# Designing a minibinder for a MazG-like protein

The binder covers two mostly helical patches on a MazG-like family protein from the Brucella/Ochrobactrum group. One, near the N-terminus, mixes alanines with polar side chains; the other, toward the C-terminus, offers aromatic and aliphatic groups. The 87-residue binder meets them mainly with its strands.

Target sequence: MNMNTLRAANFARDQEWNTGSERVSMTFRATELAGEVGEACNVIKKLERERIGLVGSRDTKEHLAEELADTVICTDLIAMDAGIDLDAAIAAKFNATSEKNGLATRLSISPATALPFEATPEMVKAALDIVWEESETHDDLVSRLWRAMAAAALAPTPNGADYG

Starting binder: MKFVLFFETKNKAIAVFEIEGPNGEPIAVLIGDIKEEGDSEEDDKYRLMIYFYYPNGQVLPINANLTKEEYEEKVKALKKLVEEAKQ

Co-folded model of the target and the binder:
């Protein structure tokens, strides 16, 4: 599963859970994240207890995976609410840390889509014209929208070198 | 087209799929058919959401208004698409 699929799923599930007029606050989500981090730490402590032979309750790598997954999901929910492009932020931070420490390792940013970072007015108009003029199935609509938006993004920029 | 999730409530039908972009990159597509209840049935509004989520973190949201008849048709079509994608 890719991070963009997680973002879409998080948005969808948030729509399912939030049926009322009140939105979950950023503070609420931060509290949830802290809780999940705490649970992960508790599991790590038990795994370390076992490694060094201390007496006490045990835990599993499988349980750690569940708690770590919860932290990632919660982190993405916060980024979603804040309007943060988390993939871009992760790549920028990872690469900056590598540079600061004289390391060569870099995260490759996913191959650039031909699409601009935000929909241009031309892309929005093309999409809306299709949506309003055709009552086809969602599959046909999605395919046409994708092709129309990709075509708009790949078109040469008029006098574009001057716009910078 | 790969199925990811679907749910339906009284007022919402939302699905997520993965499609392949022109360069083979995975793109997530959210399709939502939404009823927004007004004070009376005559004040109800209907909306289509089609959101594209790209591997580089871009999100391209497309929203459109629907008539009641279009909404009803698109919910049925979305359910059919979900069934086809699960195969």

All structures and binding outcomes here are computed, with nothing measured experimentally. Swaps always refer to binder residues. Each mutant is made from and compared with the running best, initially the starting binder.

## Mutant 1

Problem: Classify Phe52 to Val, Tyr53 to Glu and Gln58 to Tyr, together, as enhancing, reducing or neutral for predicted affinity.

Solution: Strongly reducing, with no reliable complex predicted. Phe52 originally rests against target Leu145, Trp146 and Met149, and Tyr53 against target Asn4, Arg7 and Ala8, while Gln58 is peripheral. Removing both rings probably weakens both patches at once.

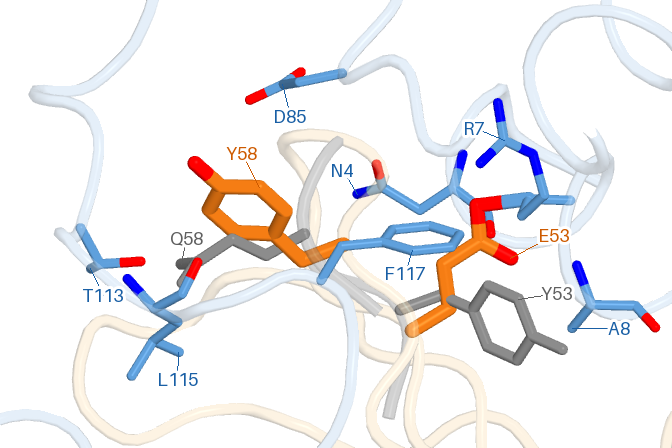
Gln58 to Tyr and Tyr53 to Glu near target Asn4, Arg7 and Leu115, with old side chains gray, new ones orange and target residues blue. The close-ups each come from a single predicted structure, whose polar contacts are dashed; the text counts only contacts that most of the models share.

## Mutant 2

Problem: Is the target predicted to be bound less tightly after Glu18 to Asp and Ala28 to Met?

Solution: Yes, far less tightly in the prediction, which leaves the binder's placement uncertain. Both original residues touch target Thr5, Glu18 with a hydrogen bond. Aspartate has less reach, and methionine may crowd a space suited to alanine.

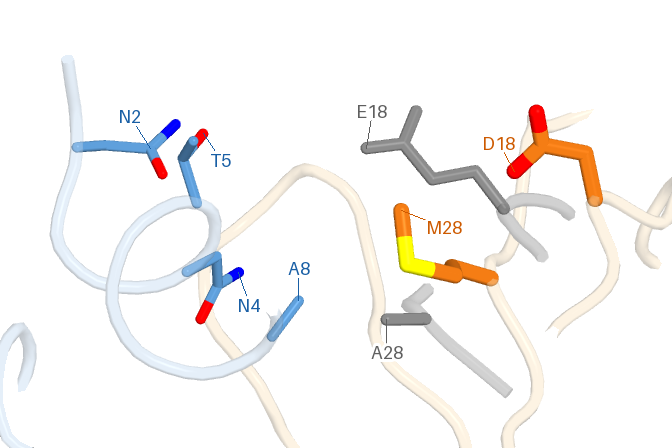
Ala28 to Met and Glu18 to Asp near target Asn2, Thr5 and Ala8.

## Mutant 3

Problem: In your opinion, do Tyr53 to Glu, Ala64 to Leu and Ala77 to Val push predicted affinity up or down?

Solution: Sharply down, and no convincing complex is modelled. The two alanines only graze the target beforehand. Suspicion therefore falls on the swap shared with mutant 1: glutamate probably cannot replace the ring's packing, even with positive target Arg7 nearby.

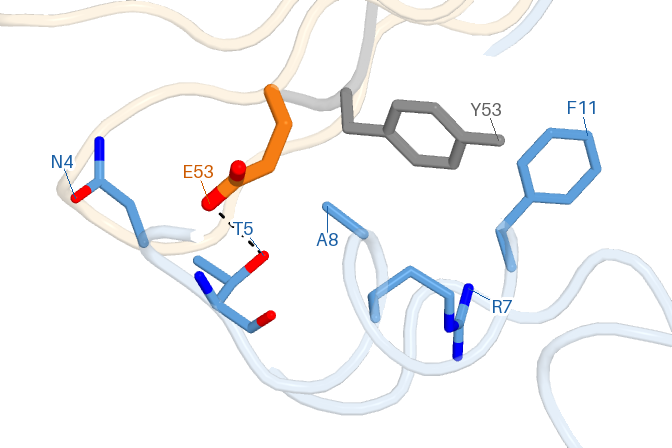
Tyr53 to Glu near target Asn4, Arg7 and Ala8.

## Mutant 4

Problem: Asn23 to Ile, Leu30 to Phe and Tyr51 to Phe would impair predicted recognition of the target. True?

Solution: True; predicted recognition is severely impaired, and the docking is unresolved. Leu30 and Tyr51 originally share target Phe11, with Leu30 also touching target Ala12; Asn23 has no consistent partner. A rigid ring at position 30 may fit poorly against this helix.

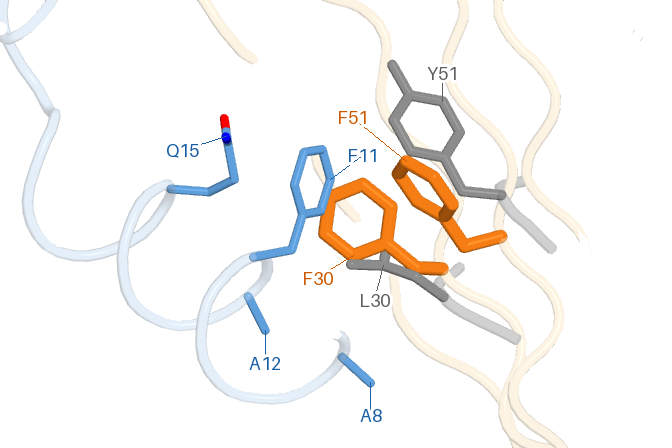
Leu30 to Phe and Tyr51 to Phe near target Phe11 and Ala12.

## Mutant 5

Problem: Would Ala28 to Glu, Leu30 to Tyr and Ala64 to Lys compromise the binder's modelled hold?

Solution: Yes, the modelled hold suffers badly, leaving no trustworthy arrangement. Ala28 and Leu30 had fitted against the target's N-terminal helix, and Ala64 skimmed target Leu128. Added bulk and charge plausibly disrupt these close fits, as burying a charge is costly.

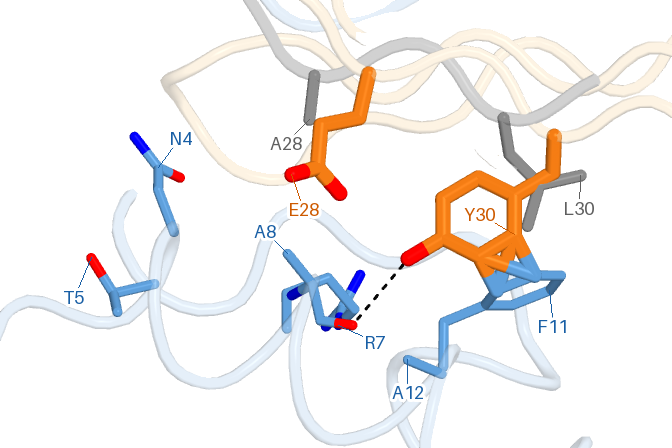
Leu30 to Tyr and Ala28 to Glu near target Thr5, Phe11 and Ala12.

## Mutant 6

Problem: Predict the direction in which Lys12 to His, Asn65 to Thr and Leu81 to Gln shift affinity.

Solution: Downward; predicted affinity drops steeply, without a settled binding mode. Beforehand, Lys12 hydrogen-bonds to the backbone of target Gln15, Leu81 leans on target His138, and Asn65 has no regular contact. Histidine may be too short for that bond, and glutamine too polar to replace leucine.

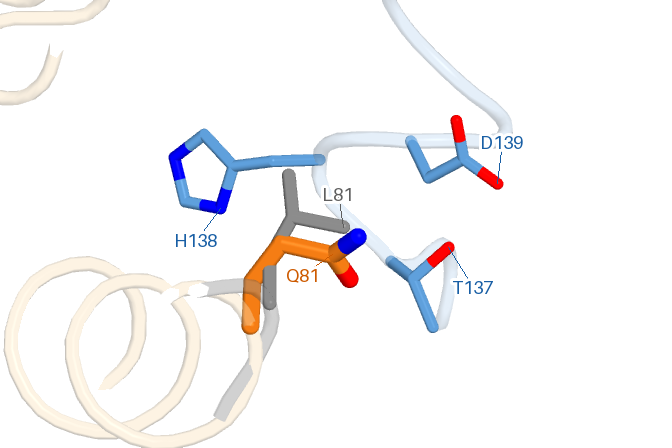
Leu81 to Gln near target Thr137, His138 and Asp139.

## Mutant 7

Problem: Classify Tyr54 to Leu, Tyr71 to Arg and Lys80 to Arg, together, as enhancing, reducing or neutral for predicted affinity.

Solution: Enhancing, by prediction; all three swaps enter the running best. Leu54 keeps the contact with target Trp146 but gives up target Thr113 and Leu115, while binder Leu60 loses target Glu118 and Ala119. Positions 71 and 80 lack steady target contacts before and after. Leucine suits a tryptophan face, but the contacts do not explain the gain.

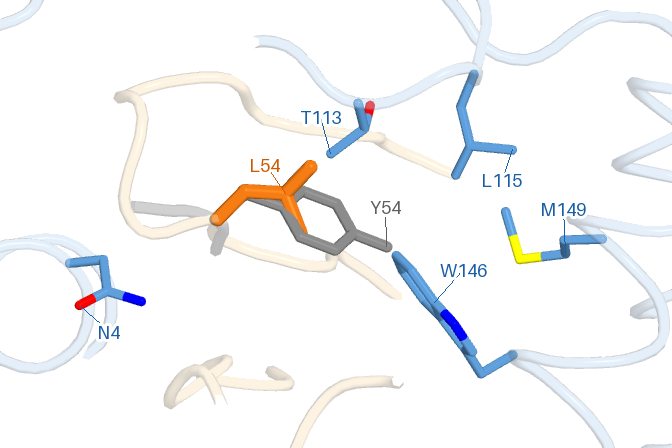
Tyr54 to Leu near target Thr113, Leu115 and Trp146.

## Mutant 8

Problem: Is looser binding expected after Tyr53 to Met, Leu54 to Tyr and Asn56 to Gln?

Solution: Yes, much looser binding is expected, and no dependable complex emerges. Position 54 merely returns to its starting residue, and Asn56 only brushed the target. The likeliest cause is again losing the Tyr53 ring from target Asn4, Arg7 and Ala8, this time for a flexible nonpolar chain.

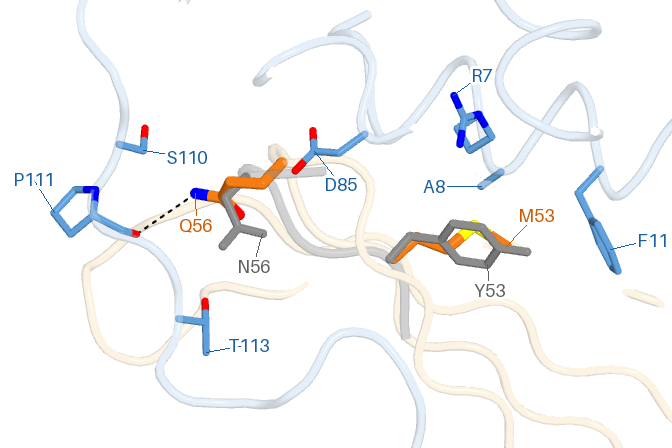
Asn56 to Gln and Tyr53 to Met near target Arg7, Ala8, Asp85 and Thr113.

## Mutant 9

Problem: Would you say Phe7 to Met, Glu18 to Asp and Asn56 to Tyr push computed affinity up or down?

Solution: Computed affinity goes down. Met7 keeps target Gln15 and Glu16 but loses target Ala12. Asp18 still hydrogen-bonds to target Thr5, although binder Ala28 loses that neighbour. Tyr56 gains packing with target Asp87 and Ser110, plus a hydrogen bond to the latter's backbone. These and other new contacts apparently fail to offset the losses along the helix.

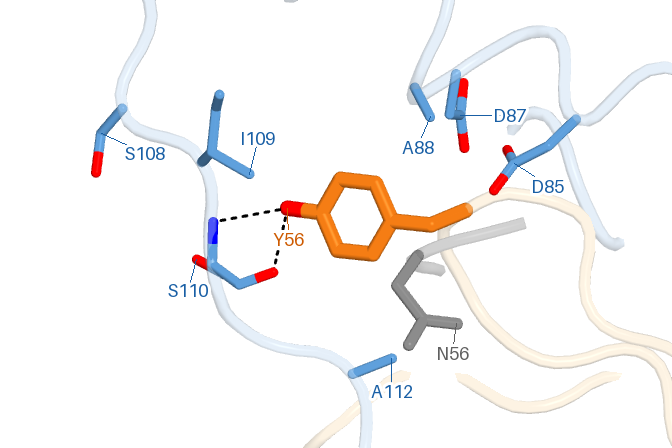
Asn56 to Tyr near target Asp85, Asp87 and Ser110.

## Mutant 10

Problem: Pro22 to Glu and Asp33 to Leu would impair predicted recognition. True?

Solution: Not true; predicted recognition improves, and both swaps join the running best. Glu22 gives up proline's contact with target Trp146, while Leu33 meets target Trp132, where aspartate had no steady partner. Binder Met1, Ile14 and Phe17 gain contacts, and binder Ile62 loses target Met149. Covering tryptophan with leucine is a plausible benefit, though neither swap is tested alone.

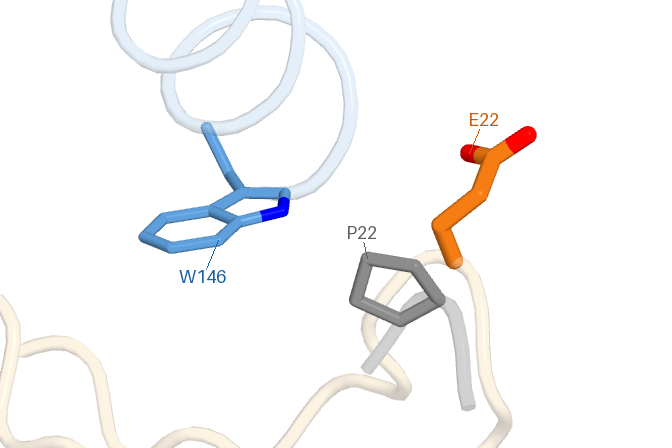
Pro22 to Glu near target Trp146.

## Mutant 11

Problem: Would Lys12 to Phe and Leu81 to Met compromise the predicted hold?

Solution: Yes, the predicted hold weakens. Met81 touches target Leu141 as leucine does in the running best. Phe12, however, cannot make lysine's hydrogen bonds to the backbone and side chain of target Gln15, which probably explains the decline.

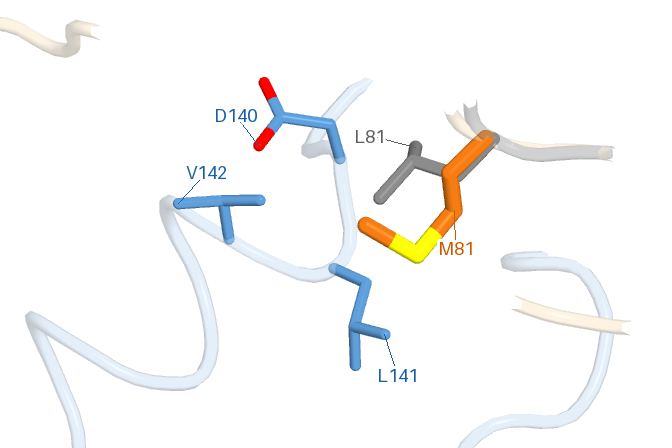
Leu81 to Met near target Leu141.

## Mutant 12

Problem: Predict which way Leu5 to Ala, Lys12 to Arg and Gly21 to Ser shift affinity.

Solution: Downward; predicted affinity falls greatly. Arg12 preserves the hydrogen bonds to target Gln15, and Ser21 loses only a glancing contact with target Trp146. Ala5 no longer reaches target Ala9 and Ala12. Contacts also shift elsewhere, but uncovering those alanines seems the main cost.

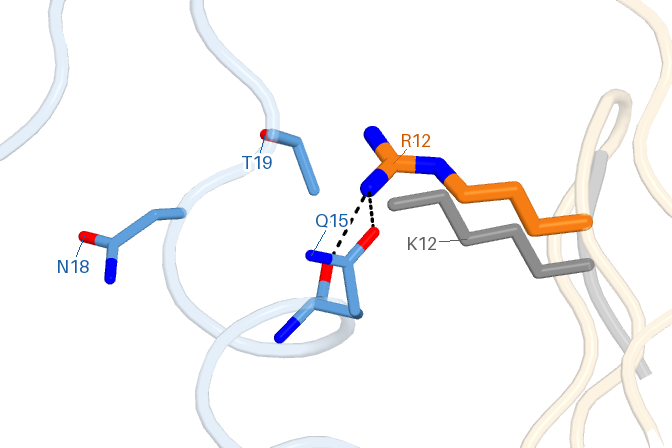
Lys12 to Arg near target Gln15, Asn18 and Thr19.

## Mutant 13

Problem: Classify Leu30 to Ala with Leu48 to Pro as enhancing, reducing or neutral for predicted affinity.

Solution: Strongly reducing in the prediction, which cannot place the binder reliably. Leu30 had covered target Phe11 and Ala12, and Leu48 target Trp132. Alanine probably leaves a gap, while proline, lacking a backbone NH, may disrupt the binder's sheet.

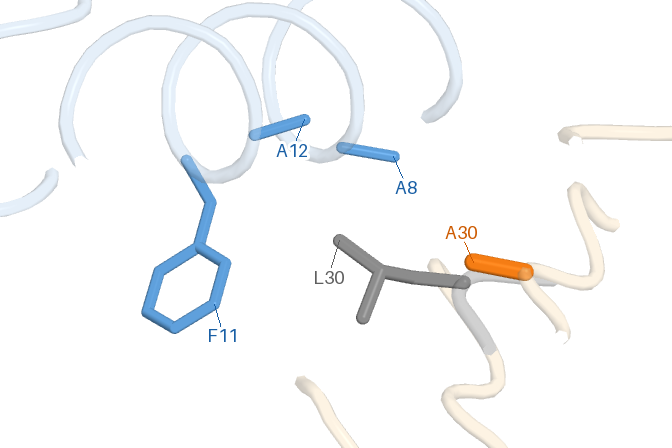
Leu30 to Ala, laid onto the earlier design's pose, near target Ala8, Phe11 and Ala12.

## Mutant 14

Problem: Will modelled binding be less tight after Val4 to Met, Lys12 to Ala and Pro55 to Gln?

Solution: Yes, modelled binding is far weaker, and the geometry is uncertain. Alanine cannot supply lysine's hydrogen bonds to target Gln15, and methionine may crowd valine's place against target Thr5. Pro55 hardly meets the target but may shape its own loop.

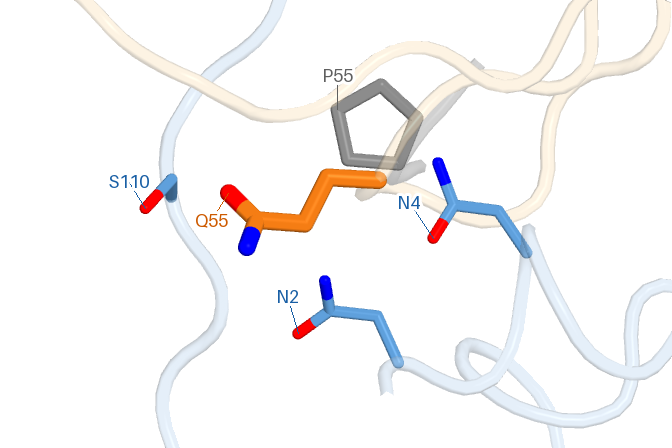
Pro55 to Gln near target Asn2, Asn4 and Ser110.

## Mutant 15

Problem: What is your view: do Phe7 to Ala, Leu48 to Phe and Ala64 to Asp push expected affinity up or down?

Solution: Expected affinity goes far down, with no credible docking. Ala7 lacks the ring that spanned target Ala12, Gln15 and Glu16. Phe48 adds bulk where leucine met target Trp132, and Asp64 puts charge where alanine met target Leu128. Any of these could contribute.

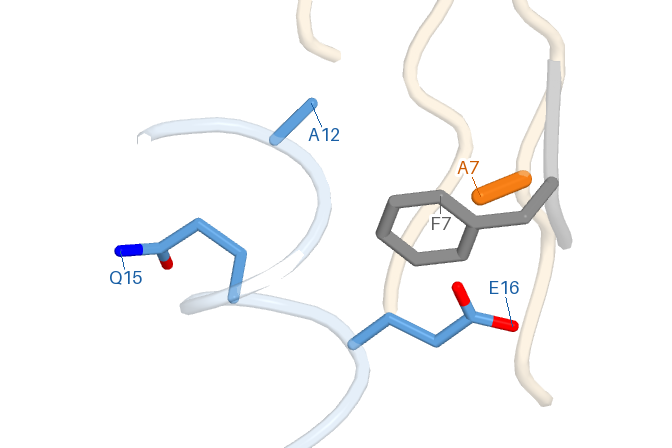
Phe7 to Ala, laid onto the earlier design's pose, near target Ala12, Gln15 and Glu16.

## Mutant 16

Problem: Lys12 to His and Leu48 to Trp would impair predicted recognition. True?

Solution: True; predicted recognition is greatly impaired. His12 scarcely reaches target Gln15, losing the hydrogen bonds. Trp48 lies against target Leu128 and Val131 instead of Trp132, and binder Met1, Phe17 and Leu60 lose contacts while others form. The larger ring may unsettle this patch.

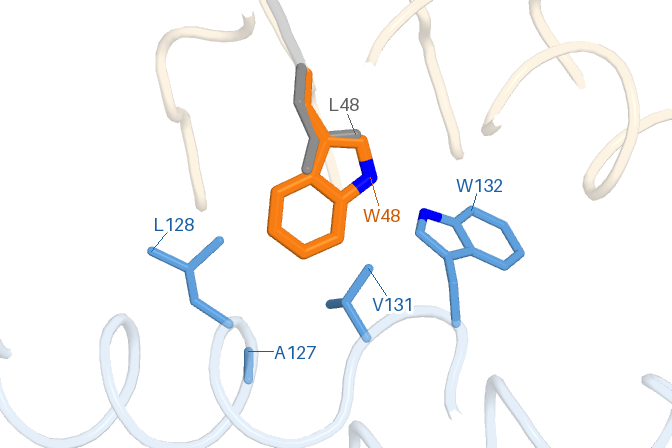
Leu48 to Trp near target Leu128, Val131 and Trp132.

## Mutant 17

Problem: Would Phe17 to Met, Phe52 to Val and Ala77 to Ile compromise the computed hold?

Solution: Yes, the computed hold is much weaker. Met17 retains target Val142, but Val52 loses target Leu145 while keeping Trp146 and Met149. Ile77 only grazes target Trp132, which alanine had packed against, and binder Ile31 loses that tryptophan too. Too little bulk at 52 and too much at 77 may both matter.

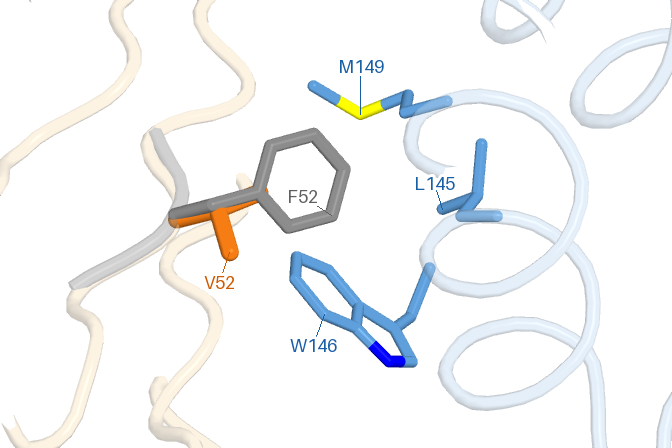
Phe52 to Val near target Leu145, Trp146 and Met149.

## What this target wants

The overall best is mutant 10, predicted to bind far better than the start. It carries Pro22 to Glu, Asp33 to Leu, Tyr54 to Leu, Tyr71 to Arg and Lys80 to Arg.

Final binder: MKFVLFFETKNKAIAVFEIEGENGEPIAVLIGLIKEEGDSEEDDKYRLMIYFYLPNGQVLPINANLTKEEREEKVKALKRLVEEAKQ

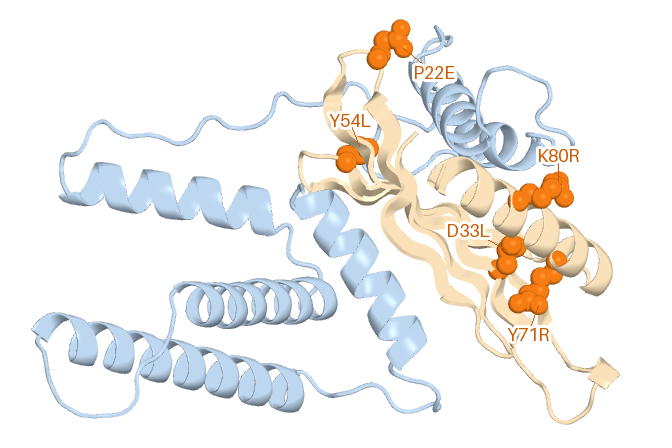
The final complex, with the target pale blue, the binder pale orange and side chains that differ from the start as orange spheres.

Because every mutant combines swaps, preferences at single positions are inferences. Along the target's N-terminal helix, the predictions favor hydrophobic cover: binder Leu5, Phe7 and Leu30 around target Ala12, and the ring of binder Tyr53 over target Asn4, Arg7 and Ala8. They also favor compact side chains at binder positions 4 and 28 beside target Thr5, and a long hydrogen-bond donor such as Lys12 for target Gln15.

On the C-terminal patch, they favor binder Phe52 across target Leu145, Trp146 and Met149, with Leu54 beside it, and binder Leu33, Leu48 and a small Ala77 around target Trp132.

The predictions disfavor shrinking these hydrophobic anchors, putting rings at binder positions 30 or 48, and adding charge at 28, 53 or 64. They favor preserving the fit on both patches over trading it for new contacts at the rim.